The target was a PfkB family carbohydrate kinase from Mycoplasmopsis cynos.

Target sequence: MKKNFNFSINNEKELINSMKTLQNFGAKNIIVSMDKNGSYLLTESNKLYKASIIKKVDVISATAAGDTMVSIFAANYLKTNNAAESLKLASSAVAGTVNSRWLGDSLKTKKFLSYINVEEL

Starting minibinder sequence: NEEEEEEEGGLPVTVIAFYELPDDDGNVVEFVLKAFSDGSVRQFVIDEADRRALPVEIEAPERLKREFLRAVRRFVRRLLQ

Modelled complex:
Amino acid sequence: MKKNFNFSINNEKELINSMKTLQNFGAKNIIVSMDKNGSYLLTESNKLYKASIIKKVDVISATAAGDTMVSIFAANYLKTNNAAESLKLASSAVAGTVNSRWLGDSLKTKKFLSYINVEEL
Amino acid sequence: NEEEEEEEGGLPVTVIAFYELPDDDGNVVEFVLKAFSDGSVRQFVIDEADRRALPVEIEAPERLKREFLRAVRRFVRRLLQ
């Protein structure tokens, strides 16, 4: 049986609770990436952000997406201490990377900034 | 492979958790645990000068890895209900 799965508010609450559980184990910032369904960030200051992809990104290769998310978020967060900005930049870099045969570059990252919406929940 | 959907799994989910441990000199070192839907967990050290997370053969606390994986598995199951 194939269910018509949709991410709901109840799933979001359970996602947030699970992320908070990870903080009890010593995690600081936590990102949950759900491919085309976007991503969530729970910050060490208990703020919650959601990144959404609001324009179509043609996927050529998804191989480096996870590593790109980690690397760009960490680098920008260490530099700026701005979690929402870091999530947006990392999500844009991921879009650029999956839209490339290899890793995306700064021009592709800049292009895809307008494809990413980050909201505080 | 990345596009393949499994009937039971349905939706691929990646969980990334940043944590900090002191080194021998008391400096804070940032580590990342990254869990995948296949149940594997990888850990990385984050270096400010190197904007990439690099795989490092170091032991995260075994309890932390175990509880992290348990939480991710529970989380993925609830998303698919």

All structures were computed rather than measured, so every effect on binding should be read as a prediction.

## Step 1: V15L+F75S

V15, on the binder's first strand, lay against target V32, while F75, on its second helix, touched target L15, S18 and V32. Placed in the starting design, V15L+F75S shifted predicted binding unfavorably. The leucine added target L22, but the serine only grazed target L15, and contacts with target A74 and L78 disappeared. Serine was probably too small and polar to cover this largely hydrophobic patch.

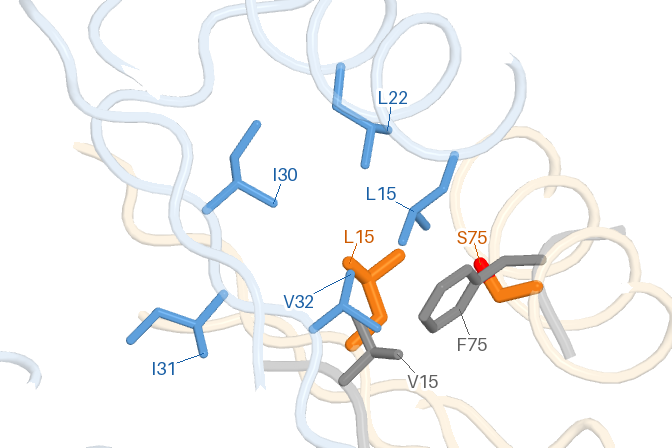
V15L+F75S near target L15, L22 and V32, with old side chains gray, new ones orange and target residues blue. These views use one predicted model apiece and draw its polar contacts as dashes; only those that persist from model to model count as bonds in the text.

## Step 2: V15L+E20Y+F75Y

The same two positions changed alongside first-strand E20, which rested on target K28. When V15L+E20Y+F75Y was modeled, the complex was destabilized. No reliable pose emerged, so contacts could not explain the loss.

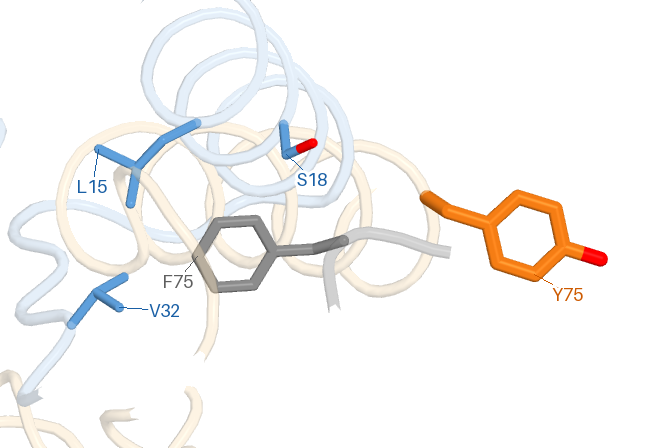
F75Y beside target L15, S18 and V32.

## Step 3: L11E+A71R+F75M

Binder loop residue L11 had no lasting contact, helical A71 touched target L22, and F75 covered target L15, S18 and V32. The computed verdict on L11E+A71R+F75M was a gain, and it became the running best. E11 brushed target D35, R71 spanned target T21, L22 and F25, and M75 kept the phenylalanine's partners. Binder L80 also reached target F5. Arginine's reach and methionine's flexibility may have seated the helix better, although no substitution was isolated.

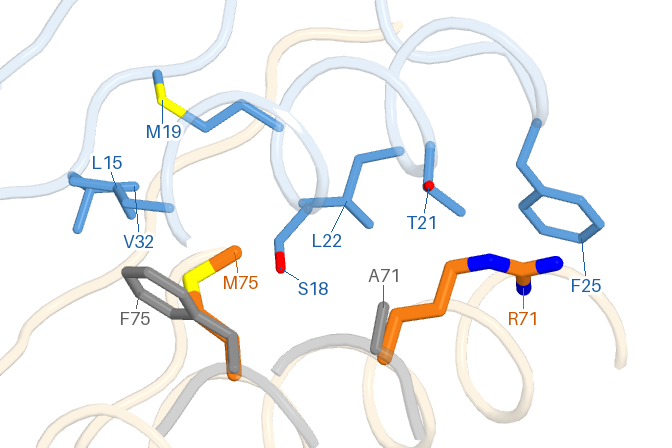
A71R+F75M with target L15, S18, T21, L22, F25 and V32.

## Step 4: G9P+Y19D+L80I

In the binder, loop residue G9 lacked a steady partner, first-strand Y19 lay over target G26 and A27, and helical L80 met target F5. When G9P+Y19D+L80I was introduced, predicted binding declined sharply, and the binder could not be placed with confidence. Exchanging an aromatic ring for a charge may have uncovered the target loop, though proline could also have strained the binder.

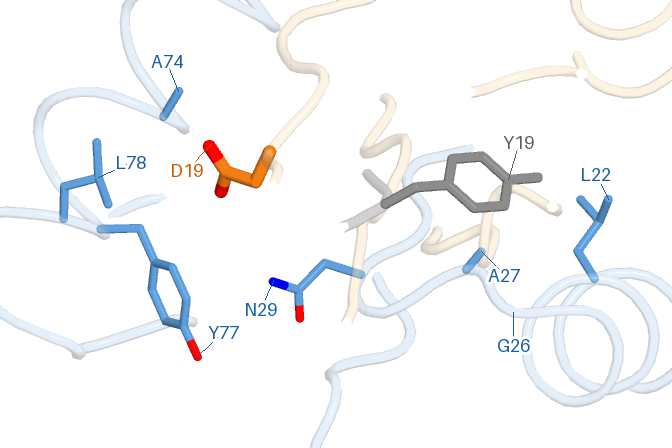
Y19D near target G26, A27 and N29.

## Step 5: I46L+R71Y

I46, on the binder's third strand, touched target A74, and R71 crossed target T21, L22 and F25. The I46L+R71Y form was predicted to perform worse than the running best. Yet both new residues kept those partners, Y71 added target S18, and binder R51 reached target L78. The contacts did not account for the decline.

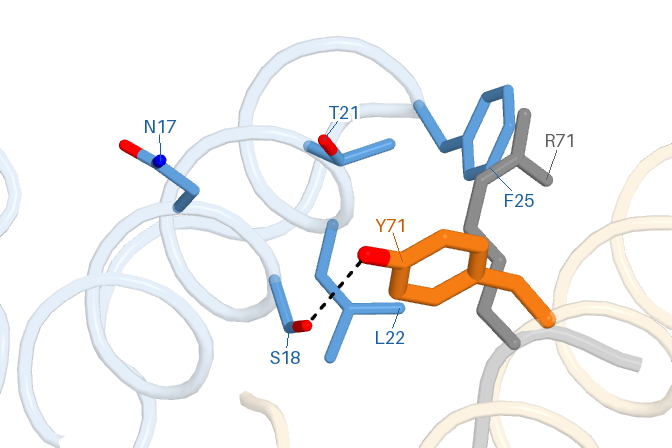
R71Y with target S18, T21, L22 and F25.

## Step 6: A53S+R71A+M75F

Fourth-strand A53 skimmed target V70 and S71, while binder R71 and M75 covered the target surface around L22 and L15, respectively. A53S+R71A+M75F made predicted binding much weaker, leaving no dependable pose. Because A71 and F75 had supported a pose in the starting design, the serine or the combination with binder E11 may have contributed.

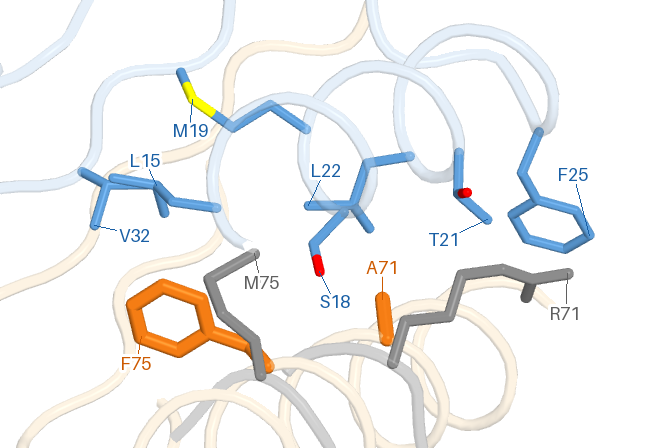
R71A+M75F beside target L15, L22, F25 and V32.

## Step 7: L21Y+L80R

First-strand L21 made no persistent contact, whereas binder L80 touched target F5. Placed in the running best, L21Y+L80R left predicted binding about where it was and was not retained. Neither new residue engaged the target steadily, though binder I46 gained target L78. The contact with target F5 therefore appeared dispensable.

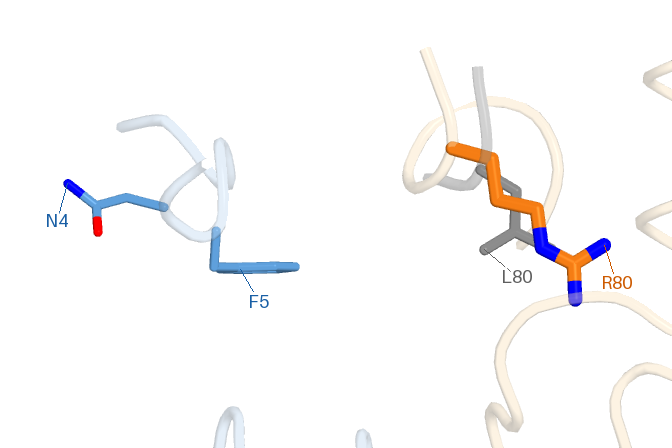
L80R near target N4 and F5.

## Step 8: L79K+L80A

At the end of the binder's second helix, L79 and L80 rested on target F7 and F5, respectively. When L79K+L80A was modeled, the complex was destabilized. Both contacts vanished and the pose moved, bringing binder V13 and V76 onto target F7 and drawing M75 off target V32. Since position 80 had tolerated arginine, losing the hydrophobic L79 was the likelier cause.

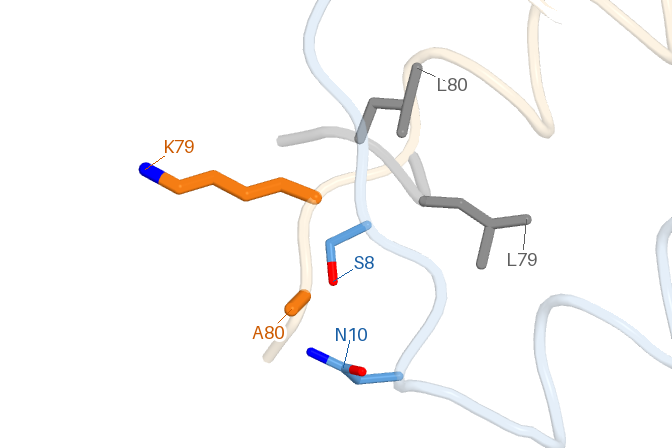
L79K+L80A with target S8 and N10.

## Step 9: E4L+R71V

E4, in the binder's first helix, had no regular partner, and R71 contacted target T21, L22 and F25. For E4L+R71V the predicted result was a gain, and both substitutions were carried forward. L4 remained unengaged, while V71 touched target S18, L22 and F25. A compact, branched side chain may have fitted this helical face better than arginine or tyrosine, although an indirect effect of E4L could not be excluded.

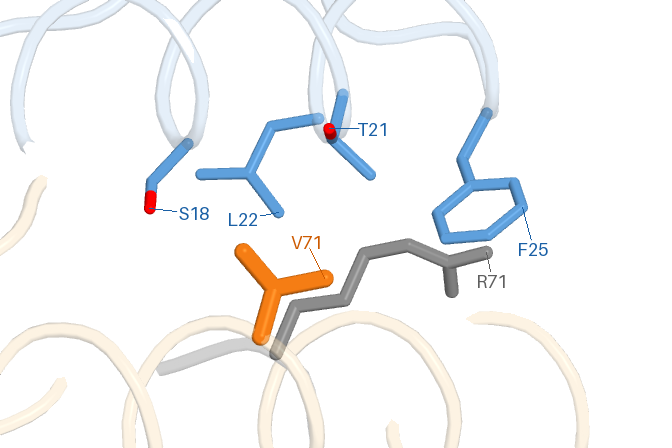
R71V among target S18, T21, L22 and F25.

## Step 10: Y19F+F68E+L79R

Binder Y19 covered target G26 and A27, and helical F68 and L79 met target L22 and F7, respectively. When Y19F+F68E+L79R entered the running best, predicted binding fell steeply, with no trustworthy pose. Placing two charges at hydrophobic contacts seemed a likelier cause than removing the tyrosine hydroxyl.

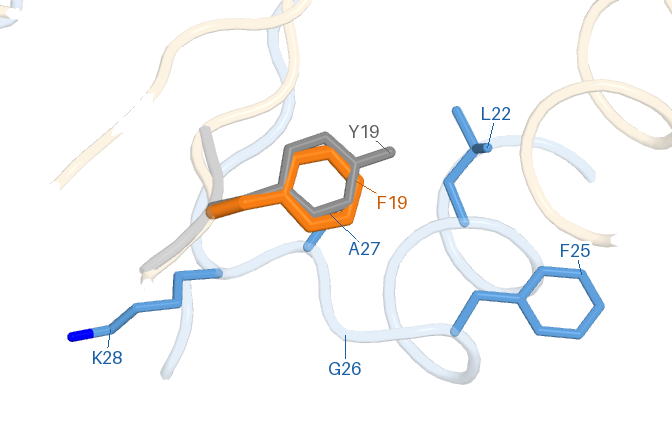
Y19F beside target G26, A27 and K28.

## Step 11: V15A+F18V+Y19N

Along the binder's first strand, V15 touched target V32, and Y19 target G26 and A27. F18 formed backbone hydrogen bonds with target K28 and N29 and leaned on target N29 and F73. The V15A+F18V+Y19N form performed far worse in prediction than the running best, and its placement was uncertain. All three side chains had shrunk, suggesting that backbone pairing needed support from side-chain packing.

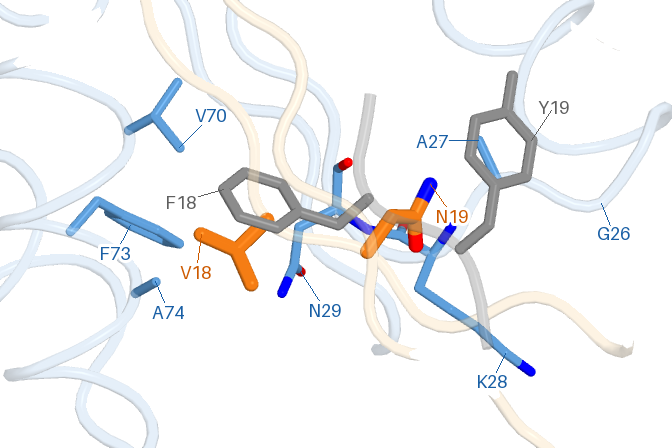
F18V+Y19N with target G26, A27, N29 and F73.

## Step 12: E3A+E5H+Y19D

In the binder's first helix, E3 grazed target K2 and E5 had no stable contact, while Y19 still lay on target G26 and A27. E3A+E5H+Y19D made computed binding much weaker and gave no reliable pose. As the other two positions were peripheral, this second large loss involving Y19D pointed toward the aspartate.

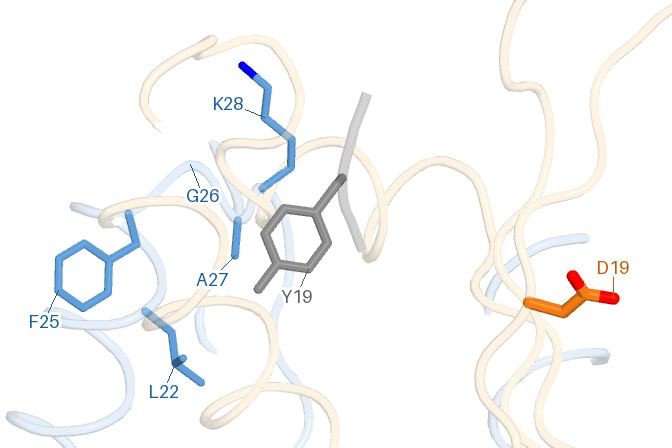
Y19D near target F25, G26 and A27.

## Step 13: E67R+F68R

On the binder's second helix, E67 lay against target F25 and F68 against target L22. Placed in the running best, E67R+F68R shifted predicted binding very unfavorably, and no clear pose remained. As in step 10, a charge had replaced F68, suggesting that target L22 needed a nonpolar partner there, though the charge reversal at 67 may also have mattered.

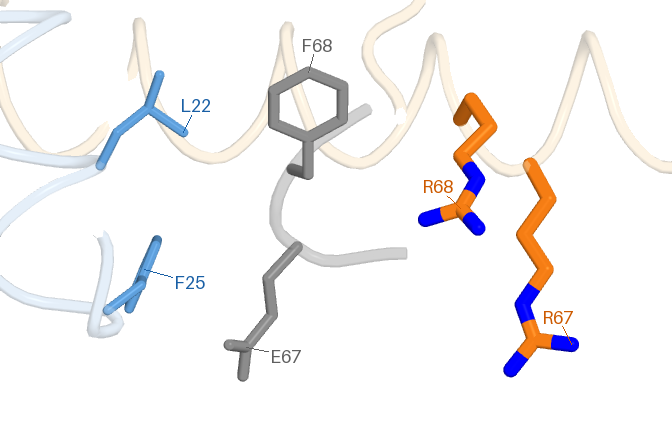
E67R+F68R beside target L22 and F25.

## Step 14: N1E+P12Y+V13I

The binder's terminal N1 had no steady partner, and loop residues P12 and V13 both touched target F5. When N1E+P12Y+V13I was modeled, the stability of the complex was essentially unaffected, and the running best stood. E1 stayed free, Y12 met target K3, I13 skimmed target V32 through M34, and binder E20 formed a salt bridge with target K28. These gains may have offset the lost contacts.

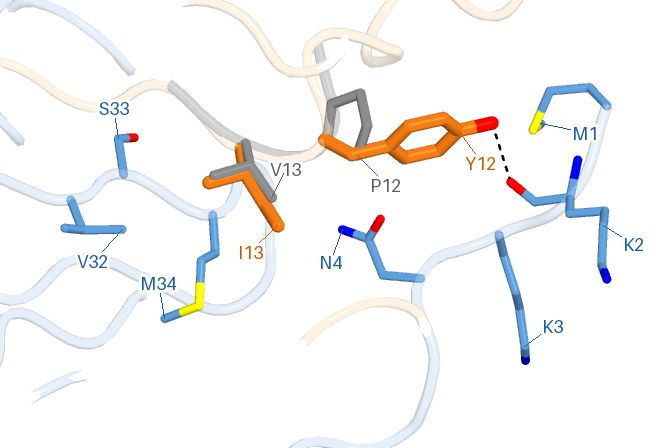
P12Y+V13I with target K3, V32, S33 and M34.

## Step 15: L4P+Y19L

Binder L4 made no lasting contact, and Y19 spanned target G26 and A27. The computed verdict on L4P+Y19L was a loss. P4 was likewise unengaged, and L19 kept only target A27, although binder F18 gained target I31 and E20 formed a salt bridge with target K28. Leucine probably covered the glycine less well than a flat ring, but proline may also have disturbed the first helix.

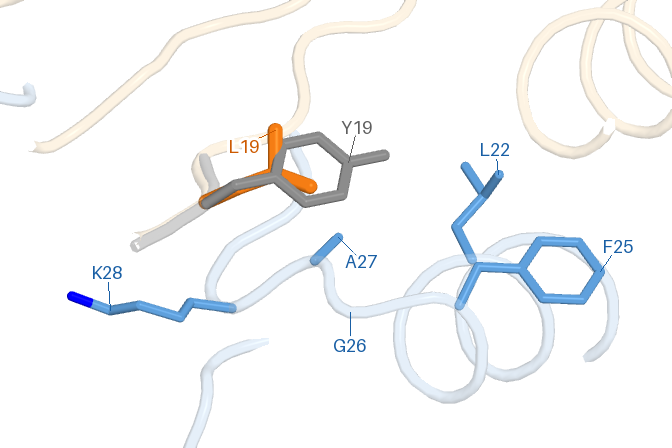
Y19L near target G26, A27 and K28.

## Step 16: E7L+F18Y

First-helix E7 had no consistent contact, while binder F18 paired with the backbone of target K28 and N29 and touched target N29 and F73. When E7L+F18Y was introduced, predicted binding improved, and both substitutions were kept. Y18 preserved those interactions and added a hydrogen bond to the backbone of target V70, while binder I16 lost its packing against target I31. Because L7 remained unengaged, the new hydroxyl was the more plausible cause, though it was not tested alone.

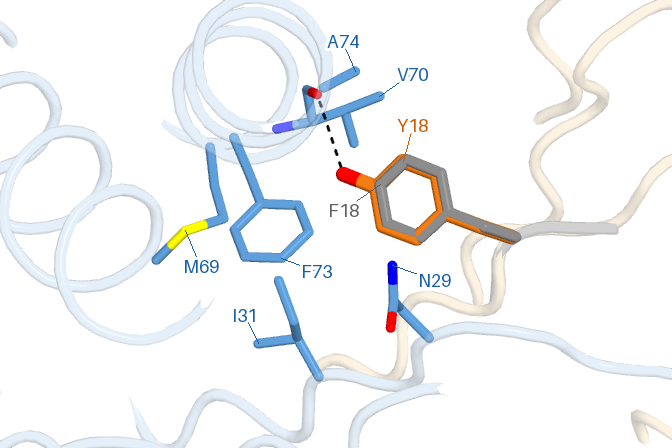
F18Y among target N29, I31, V70 and F73.

## What the predictions favored

The overall best design carried E4L+E7L+L11E+F18Y+A71V+F75M. It was predicted to bind far better than the start, with moderate confidence in the modeled interface.

Final sequence: NEELEELEGGEPVTVIAYYELPDDDGNVVEFVLKAFSDGSVRQFVIDEADRRALPVEIEAPERLKREFLRVVRRMVRRLLQ

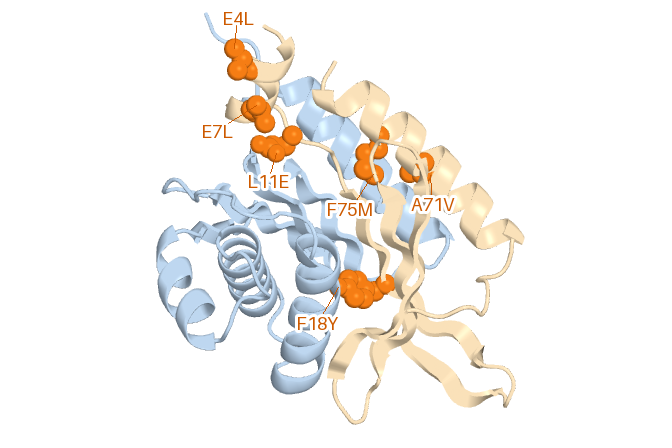
The final complex, with the target pale blue, the binder pale orange and side chains differing from the start as orange spheres.

The predictions favored a binder strand paired with the target backbone through positions 14, 16 and 18. Nonpolar V15 and I16 supported it against target V32, M69 and V70. Aromatic residues suited the next positions along the interface, with Y18 offering a hydrogen bond and Y19 covering target G26 and A27. Farther across the binder's sheet, R42 formed a salt bridge with target D67, and F44 and I46 met target V70 and A74.

On the second helix, the models favored hydrophobic side chains: F68 against target L22, compact V71 beside target L22 and F25, flexible M75 over target L15 and V32, and L79 on target F7. Binder positions 12, 13, 21 and 80 tolerated the substitutions in the neutral steps. Although substitutions were always tested in groups, the predictions argued against charges at 19, 68 or 79, smaller side chains at 18 and 19, tyrosine at 71, and serine or tyrosine at 75.